# An antibody interface on sirohydrochlorin cobaltochelatase

The surface covered by this antibody Fv is built from two helical stretches and the loops beside them, with a strand at one edge. It belongs to sirohydrochlorin cobaltochelatase from Saccharolobus islandicus. The first helix presents small polar side chains among leucines, while the second carries exposed arginines and leads into an acidic loop. All structures and binding effects described here are computed, and none has been measured.

Target sequence: MLGVLLVLHGSKIPEWKDVGIKYAEYLSRYFNLVEFGFLEFNKPTLSEALSNLLAKGANKIVVVPLLFATGTHFKRDIPRLLGIDGDEKKIQYMGKEIEIIIADPLGFDEKIGEVLVKRVNETYNKNY

Starting design: VH: QVQLVQSGAEVKKPGASVKVSCKASGYTFSDYQMHWVRQAPGQGLEWMGRINVVLGQKKYAPRLQDRVTMTRDTSTSTVYMELSSLRSEDTAVYYCAREELKGILYWGQGTTVTVSS VL: DVVMTQSPLSLPVTLGQPASISCKSSQSVLDSSGDNFLNWFQQRPGQSPRRLIYWASDRDSGVPDRFSGSGSGTDFTLKISRVEAEDVGVYYCMQDYRSPYTFGQGTRLEIK

Predicted structure:
């Protein structure tokens, strides 16, 4: 009964939602219950996405930020938007206890580095 | 612009209940919690509790948890606070207050509840 | 519960002079990522509270820069560099780190 909540920052630029959908579809190859939500600017919100996971029977939630690093708001914003105070890891929903754990952001990862190298090479070869 | 409009003043007898409404208008894109805060005459502010308007999840101040109920109607963007078994010390101005990413920011105009014999 | 203690409770100030309000919490309101869950509100006579400062030191939009917040952990200060007539009212600190959220007793700022 694991639910995965993919979190994106959001943007006023509509194409950002399409990126979120593609990563959520990728995660769905590995996890049965996957939803995505935005911190700002776009729908669904985090609470809306969480509501969908809970309605599908999830009771252990892993929140996965599609963010490279912690900003000043990351560790404050996600708990606040979900109604989680301080260091709490549990909420009550319709008489059930729900566990929520927030994963670290992406940070540095060699696989991300490989994508960057690919983009440099593709851009150089096309233009030079 | 976010606006919070509360229901009108109430006069109640001890032992009764009161239900105050708070309607949100204006668009902001973010999740939020609706809080209730009261202020007795000449006194400071007391947090009563909050409700997540999407999830319906609630937290109440322990001192009030046996008497307070918070609900919401998402179709009308309205939250409610009901306080039962009223006493004279419950005489106060009751505020709804909307929390956004940075905490409580927007306040309703307040609803005066007077409890007297 | 986290107890918030303000001092002074009454603060008469001459127009144009600085003002300083202390707020102390009985427990730290600093989270594990280094953020202080401490707010300052102003309540003018007959009005709803208005937020001035969030996260201990960040000024809300439209708040004059003569207002500043500082401090960390358990000790916090609101400063007004030059008091103006419209600054009359009651000032509250509030923590929103742990439920129940709690306010200080309030500091009434008055013009001498």
């Amino acid at each position: 009964m694991l639910g995965v909540l993919l979190v994106l920052h959001g943007s006023k630029i509509p194409e950002w939602k399409d990126v979120g959908i593609k990563y959520a579809e990728y995660l769905s190859r590995y996890f049965n219950l996957v939803e995505f939500g935005f911190l700002e600017f776009n729908k669904p919100t985090l609470s809306e996405a969480l509501s969908n996971l809970l309605a599908k029977g999830a009771n252990k939630i892993v929140v996965v930020p599609l963010l490279f690093a912690t900003g000043t708001h990351f560790k404050r914003d996600i708990p606040r938007l979900l109604g989680i105070d301080g260091d709490e890891k549990k909420i009550q929903y319709m008489g059930k206890e729900i566990e929520i754990i927030i994963a670290d952001p992406l940070g540095f990862d060699e696989k991300i580095g490989e994508v960057l190298v690919k983009r440099v090479n593709e851009t150089y070869n096309k233009n030079y | 612009q976010v606006q919070l409009v509360q229901s009108g003043a109430e006069v109640k007898k001890p032992g009764a209940s009161v239900k105050v409404s708070c309607k949100a208008s204006g668009y902001t894109f973010s999740d939020y919690q609706m809080h209730w805060v009261r202020q007795a005459p000449g006194q400071g502010l007391e947090w009563m509790g909050r409700i997540n308007v999407v999830l319906g999840q609630k937290k109440y101040a322990p001192r009030l948890q046996d008497r307070v109920t918070m609900t919401r109607d998402t179709s009308t963007s309205t939250v409610y606070m009901e306080l039962s078994s009223l006493r004279s010390e419950d005489t106060a101005v009751y505020y709804c207050a909307r929390e956004e990413l940075k905490g409580i920011l927007y306040w309703g105009q307040g609803t005066t509840v007077t409890v007297s014999s | 519960d986290v107890v918030m203690t303000q001092s002074p409770l009454s603060l008469p100030v001459t127009l144009g002079q600085p003002a300083s309000i202390s707020c102390k919490s009985s427990q730290s309101v600093l989270d594990s990522s280094g953020d202080n869950f401490l707010n300052w509100f102003q309540q003018r006579p007959g009005q709803s509270p208005r937020r001035l400062i969030y996260w201990a030191s960040d000024r809300d939009s439209g708040v004059p820069d003569r207002f500043s917040g500082s401090g960390s952990g358990t000790d916090f200060t609101l400063k007004i560099s030059r008091v103006e007539a419209e600054d009359v009212g009651v000032y509250y600190c509030m923590q929103d780190y742990r439920s129940p959220y709690t306010f200080g007793q309030g500091t009434r700022l008055e013009i001498k």

Numbering is sequential along each chain. Binder residues are marked heavy or light, and unmarked residues belong to the target. At the start, heavy CDR-H1 and CDR-H2 cover the first helix around S47, CDR-H3 and the light chain meet R76 and R80, and both chains reach the acidic loop at D85. Each trial is compared with the incumbent, the best design so far.

## The acidic loop and the first helix

Trial 1, light R98->K in CDR-L3, leaves predicted affinity about the same. The arginine only grazes D87 and the lysine holds no steady contact, which suggests that this peripheral charge contributes little in either form. The mutation is not kept.

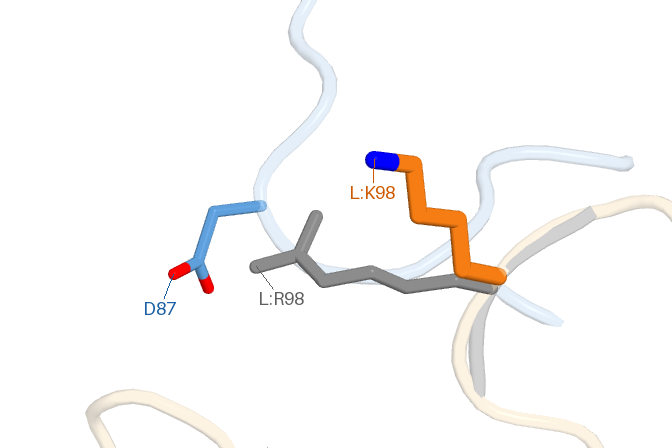
Light R98->K is shown beside D87, with the old side chain gray, the new one orange and the target blue. Each close-up shows one of several predicted models, with close polar atoms joined by dashes; only those that persist from model to model count as bonds in the text.

In trial 2, heavy L55->I, predicted binding is weaker. This CDR-H2 leucine rests against L50 and S51 on the first helix. Isoleucine branches closer to the backbone and may fit less well in this setting, but the variant has no reliable pose to confirm it.

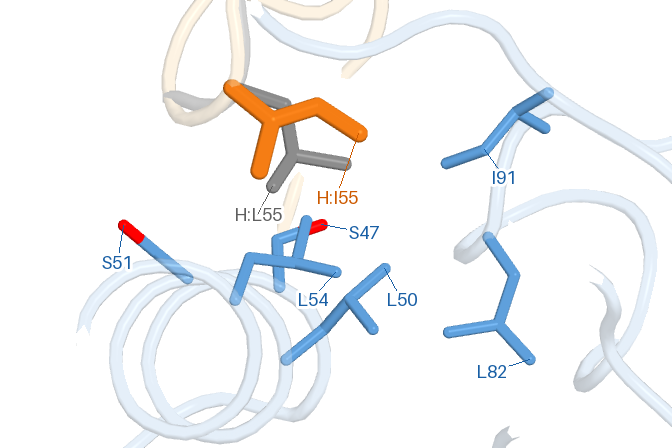
Heavy L55->I is shown with S47, L50, S51 and L54.

Trial 3 combines heavy F29->L + heavy D31->L in CDR-H1, and predicted affinity falls. Heavy F29 lies along F41, N42, K43 and T45, while heavy D31 hydrogen-bonds to T45, S47 and the backbone at the start of the helix. Leucine cannot supply those bonds, although without a dependable model the loss cannot be assigned to either mutation.

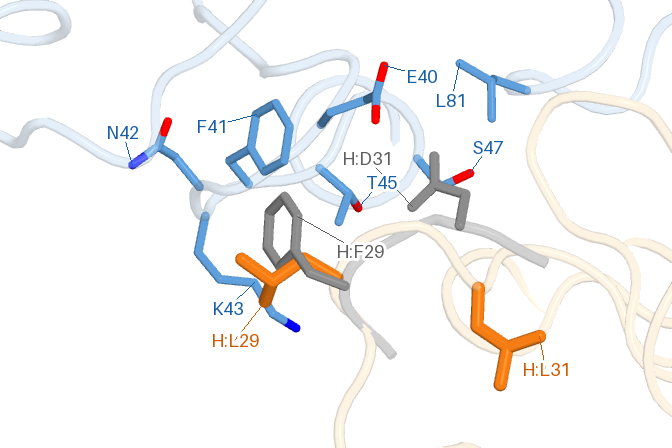
Heavy F29->L + heavy D31->L appears with F41, N42, K43, T45 and S47.

Heavy L55->P + heavy E99->Q, in trial 4, is predicted to diminish binding. The new contacts are uncertain. Proline could distort the loop facing L50 and S51, and glutamine removes the charge with which heavy E99, in CDR-H3, forms a salt bridge to R80. Either or both may be responsible.

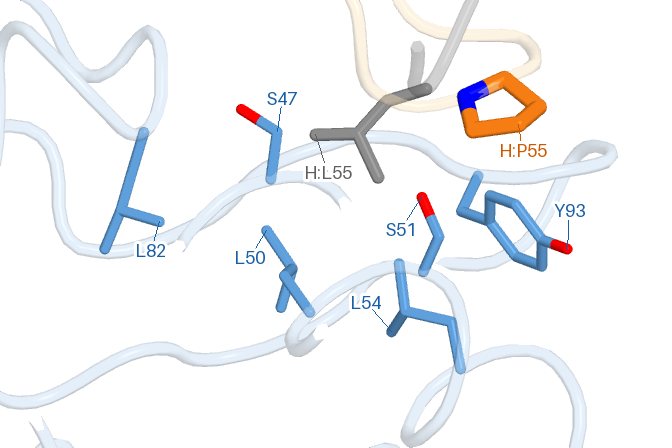
Heavy L55->P is drawn with S47, L50, S51 and Y93.

## The second helix and its exit

With heavy Q33->N in trial 5, predicted affinity falls. The CDR-H1 glutamine makes only glancing contact with R80 through G83, and the variant cannot be placed confidently. Reach may matter, since asparagine is one methylene shorter, but such faint contacts do not explain the result.

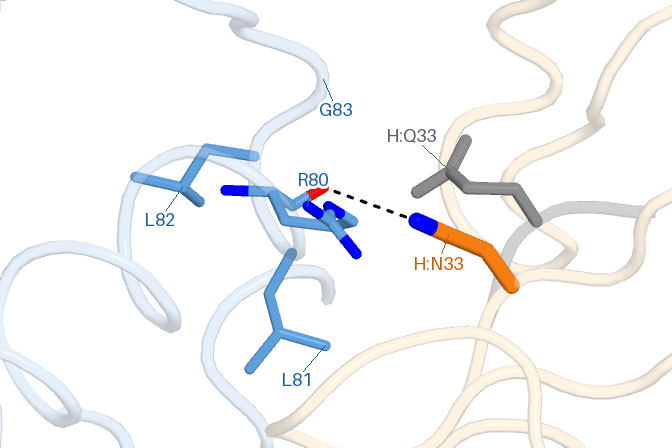
Heavy Q33->N appears beside R80, L81, L82 and G83.

Trial 6, heavy Q57->N + light W55->Y, gives weaker predicted binding. Heavy Q57 in CDR-H2 brushes L82, G83, I91 and Q92, whereas light W55 in CDR-L2 lies against H73 and R76. Both replacements are smaller and might surrender contact area, but no trustworthy pose emerges and their effects are not separated.

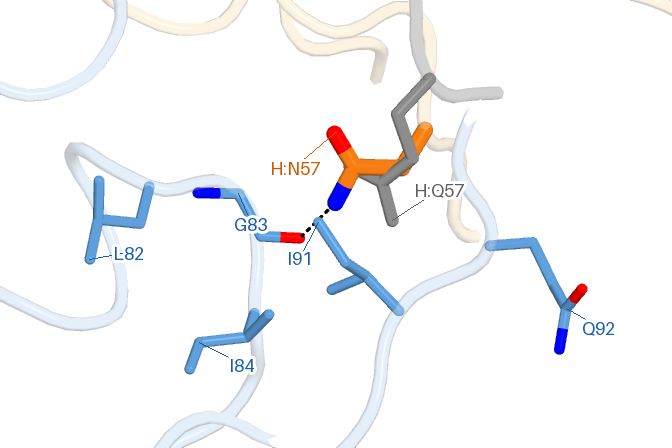
Heavy Q57->N is shown with L82, G83, I91 and Q92.

## The flanks of the helices

In trial 7, heavy F29->I, predicted affinity rises slightly. Isoleucine keeps the packing against F41, N42 and K43, gives up T45, and forms a main-chain hydrogen bond with F41. Elsewhere, heavy N52 gains a bond to the L81 backbone and heavy D31 loses its bond to T45. The smaller side chain may let the backbones approach more closely. This variant becomes the incumbent.

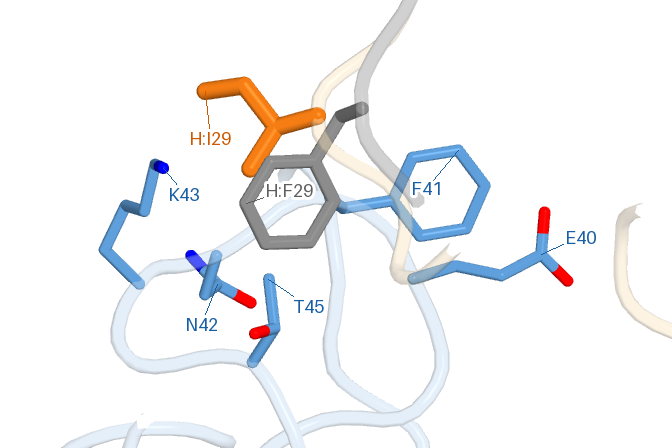
Heavy F29->I is drawn with E40, F41, N42, K43 and T45.

Light F37->E, in trial 8, makes no appreciable difference to predicted binding. In the incumbent, this CDR-L1 phenylalanine touches R76 and R80. Glutamate stays against R76 and adds a salt bridge to it, but heavy R50 loses its bonds to G83 and D85, and light Y97 its bond to G86. Gains and losses plausibly cancel, and phenylalanine stays.

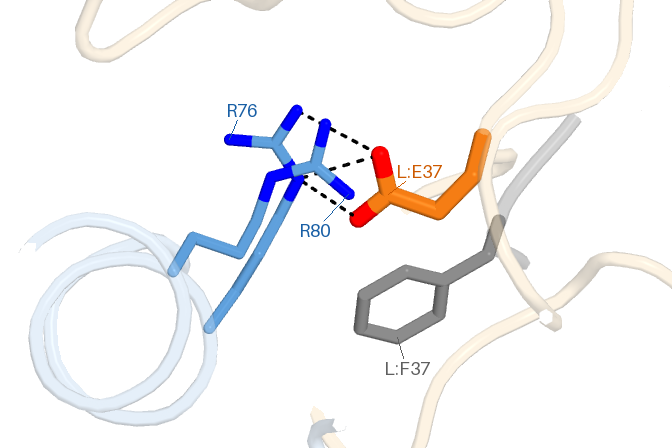
Light F37->E appears with R76 and R80.

Trial 9 introduces heavy V54->H, and predicted affinity falls sharply. The CDR-H2 valine sits against S47 and E48 on the first helix. A larger, more polar ring probably fits this spot poorly, although the modelled complex is too uncertain to show a clash.

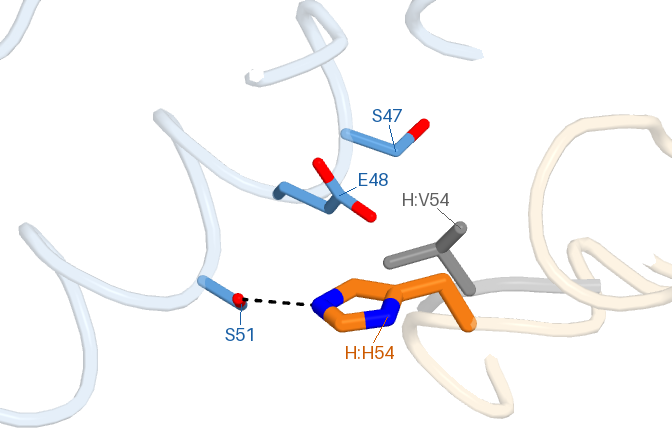
Heavy V54->H is shown beside S47, E48 and S51.

## Around the acidic loop

Trial 10 pairs heavy L55->I + light D31->H, and predicted binding is stronger. Heavy I55 keeps S51 and exchanges S47 and L50 for Y93. In CDR-L1, light D31 has no steady partner, whereas histidine settles against G86 and D87, hydrogen-bonding to the backbone of the former and to the latter. Light S32 also gains a bond to D87.

Replacing a carboxylate with a hydrogen-bond donor beside an acidic loop is a plausible explanation, particularly as heavy L55->I alone is unfavorable in trial 2. That trial has a different background, however, so the histidine's contribution is not isolated. Both mutations are carried forward.

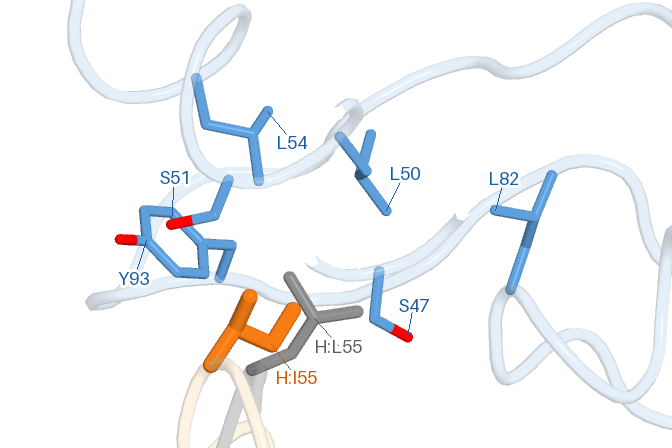
Heavy L55->I is drawn with S47, L50, S51 and Y93.

Light H31->Y, in trial 11, is predicted to diminish binding greatly. The histidine's bonds to G86 and D87 depend on a compact ring with polar nitrogens. Tyrosine places its polar group farther out and may be unable to reproduce them; its own contacts remain unresolved.

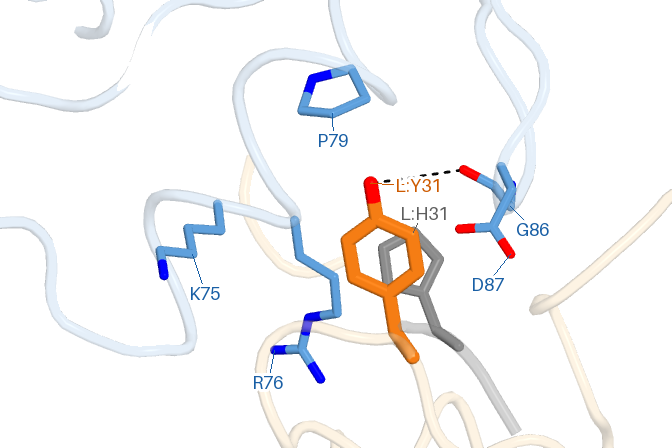
Light H31->Y appears with R76, P79, G86 and D87.

For trial 12, light Y101->W in CDR-L3, predicted affinity rises. The tyrosine's hydrogen bond to D85 gives way to tryptophan packing against R80, which light F37 no longer touches. A broad indole suits an arginine side chain and may help seat the second helix: heavy Q33 and heavy N52 gain bonds to the L81 backbone, and heavy L101 reaches L39. The tryptophan joins the incumbent.

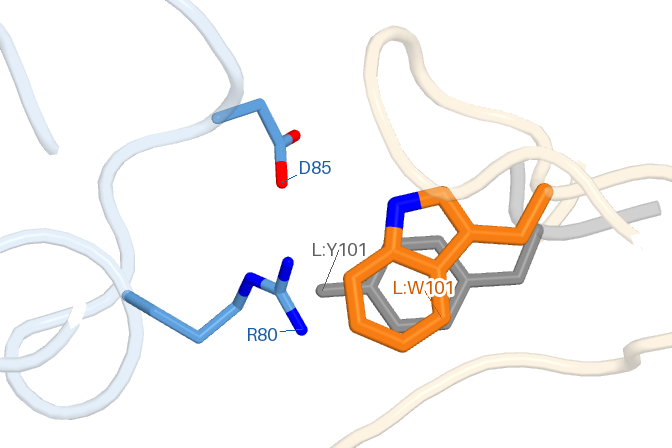
Light Y101->W is shown with R80 and D85.

## The heavy chain's polar contacts

Trial 13, heavy K102->A in CDR-H3, weakens predicted binding. In the incumbent, the lysine hydrogen-bonds to H9 and forms a salt bridge with E40, while alanine makes no lasting contact. Losing that long, charged reach is the likely cause, and heavy D31 also loses its hold on L46.

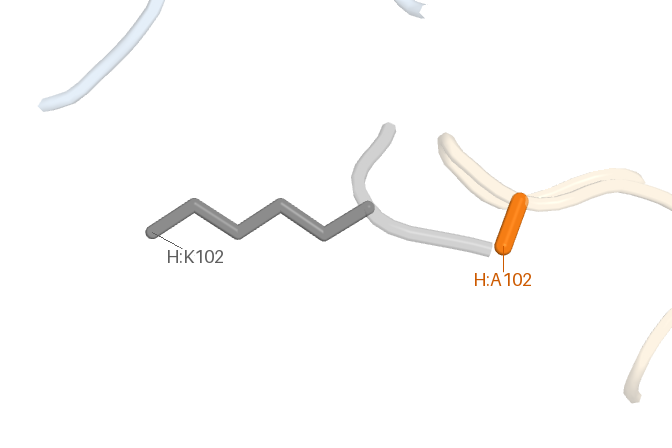
Heavy K102->A is shown with the old binder laid onto the new pose.

Predicted affinity is essentially unchanged by trial 14, heavy R50->Y + light H31->Q. In CDR-H2, tyrosine forfeits the arginine's bond to the G83 backbone and its salt bridge with D85. Light Q31 retains the bond to G86 but not the contacts with D87. The pose shifts, bringing heavy Y32 against L81 and heavy I55 against S47 and E48, which may compensate. Neither mutation is retained.

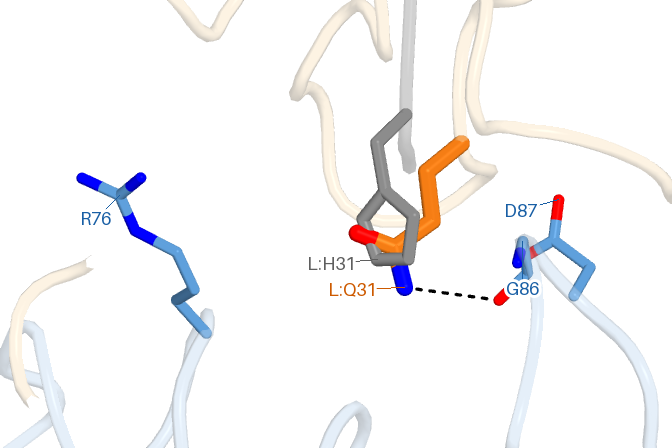
Light H31->Q is drawn with R76, G86 and D87.

In trial 15, heavy D31->H + heavy L101->W, predicted binding is much weaker. Heavy D31 bonds to T45, L46 and S47, and heavy L101 in CDR-H3 nestles among L39, D77, I78 and L81. No convincing arrangement is found for the variant. Histidine may disrupt the polar network, tryptophan may overfill the leucine's site, or both.

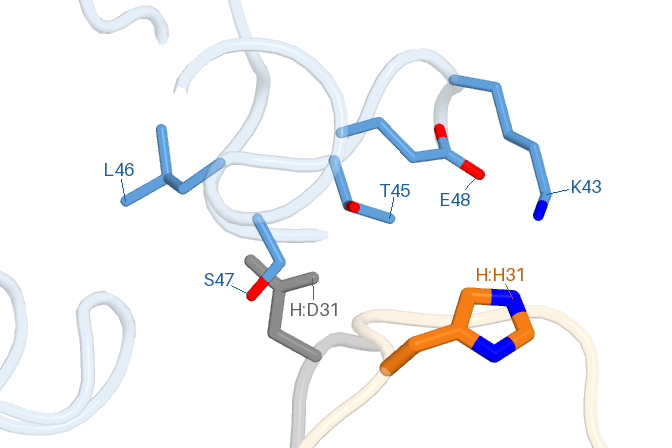
Heavy D31->H appears with K43, T45, L46, S47 and E48.

With heavy D31->W + light H31->L in trial 16, predicted affinity falls steeply. The pair removes the carboxylate at the start of the first helix and the polar ring beside G86 and D87. Lost hydrogen bonding is a reasonable inference, but the pose is uncertain and each mutation's share is unknown.

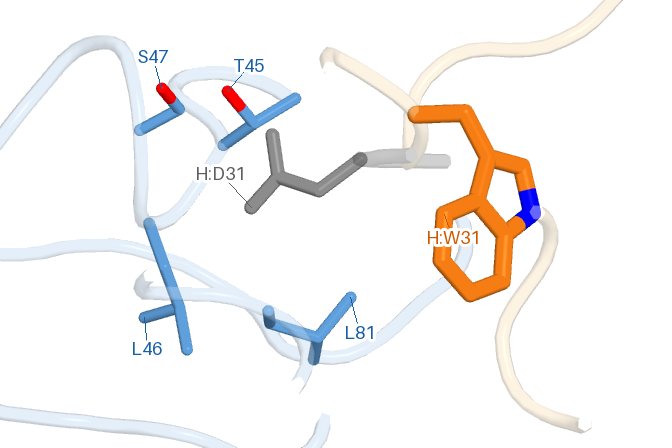
Heavy D31->W is shown with T45, L46, S47 and L81.

## The interface as a whole

The highest-ranked variant is that of trial 12, carrying heavy F29->I + heavy L55->I + light D31->H + light Y101->W. Its predicted binding is far stronger than that of the start, and its interface is modelled with moderate confidence.

Final design: VH: QVQLVQSGAEVKKPGASVKVSCKASGYTISDYQMHWVRQAPGQGLEWMGRINVVIGQKKYAPRLQDRVTMTRDTSTSTVYMELSSLRSEDTAVYYCAREELKGILYWGQGTTVTVSS VL: DVVMTQSPLSLPVTLGQPASISCKSSQSVLHSSGDNFLNWFQQRPGQSPRRLIYWASDRDSGVPDRFSGSGSGTDFTLKISRVEAEDVGVYYCMQDYRSPWTFGQGTRLEIK

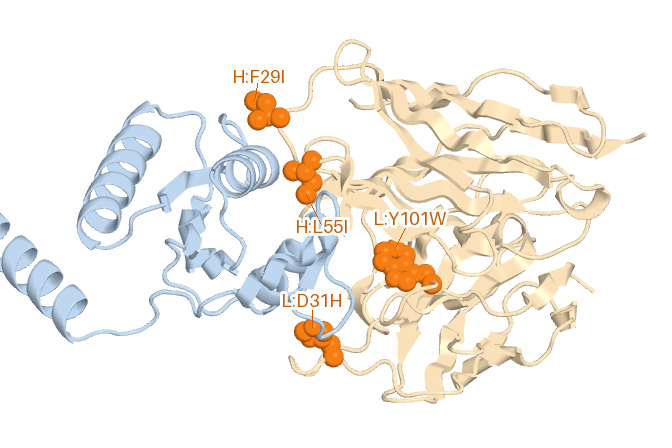
The final complex shows the target in pale blue, the binder in pale orange and the side chains that differ from the start as orange spheres.

At the first helix and the loop before it, the predictions favor compact aliphatic side chains at heavy 29 and heavy 54, with an aspartate at heavy 31 to accept hydrogen bonds. Every variant lacking that aspartate ranks lower, though each also carries another mutation. Heavy 55 takes a hydrophobic residue, with isoleucine supported only in combination.

At the second helix, the favored design meets R76 and R80 with carboxylates at light 35, light 96 and heavy 99, and with aromatic rings at light 37 and light 101, where tryptophan is preferred to tyrosine. Glutamate is tolerated at light 37. Heavy Q33 and heavy L101 lie against L81, while heavy K102 supplies a long positive side chain for E40.

At the acidic loop, the models favor a modestly sized hydrogen-bond donor at light 31: histidine, or possibly glutamine. Heavy R50 and heavy K59 complement the loop's charge, although the arginine is replaceable in one paired variant. The predictions argue most directly against histidine at heavy 54, tyrosine at light 31, and shortening heavy Q33 or heavy K102.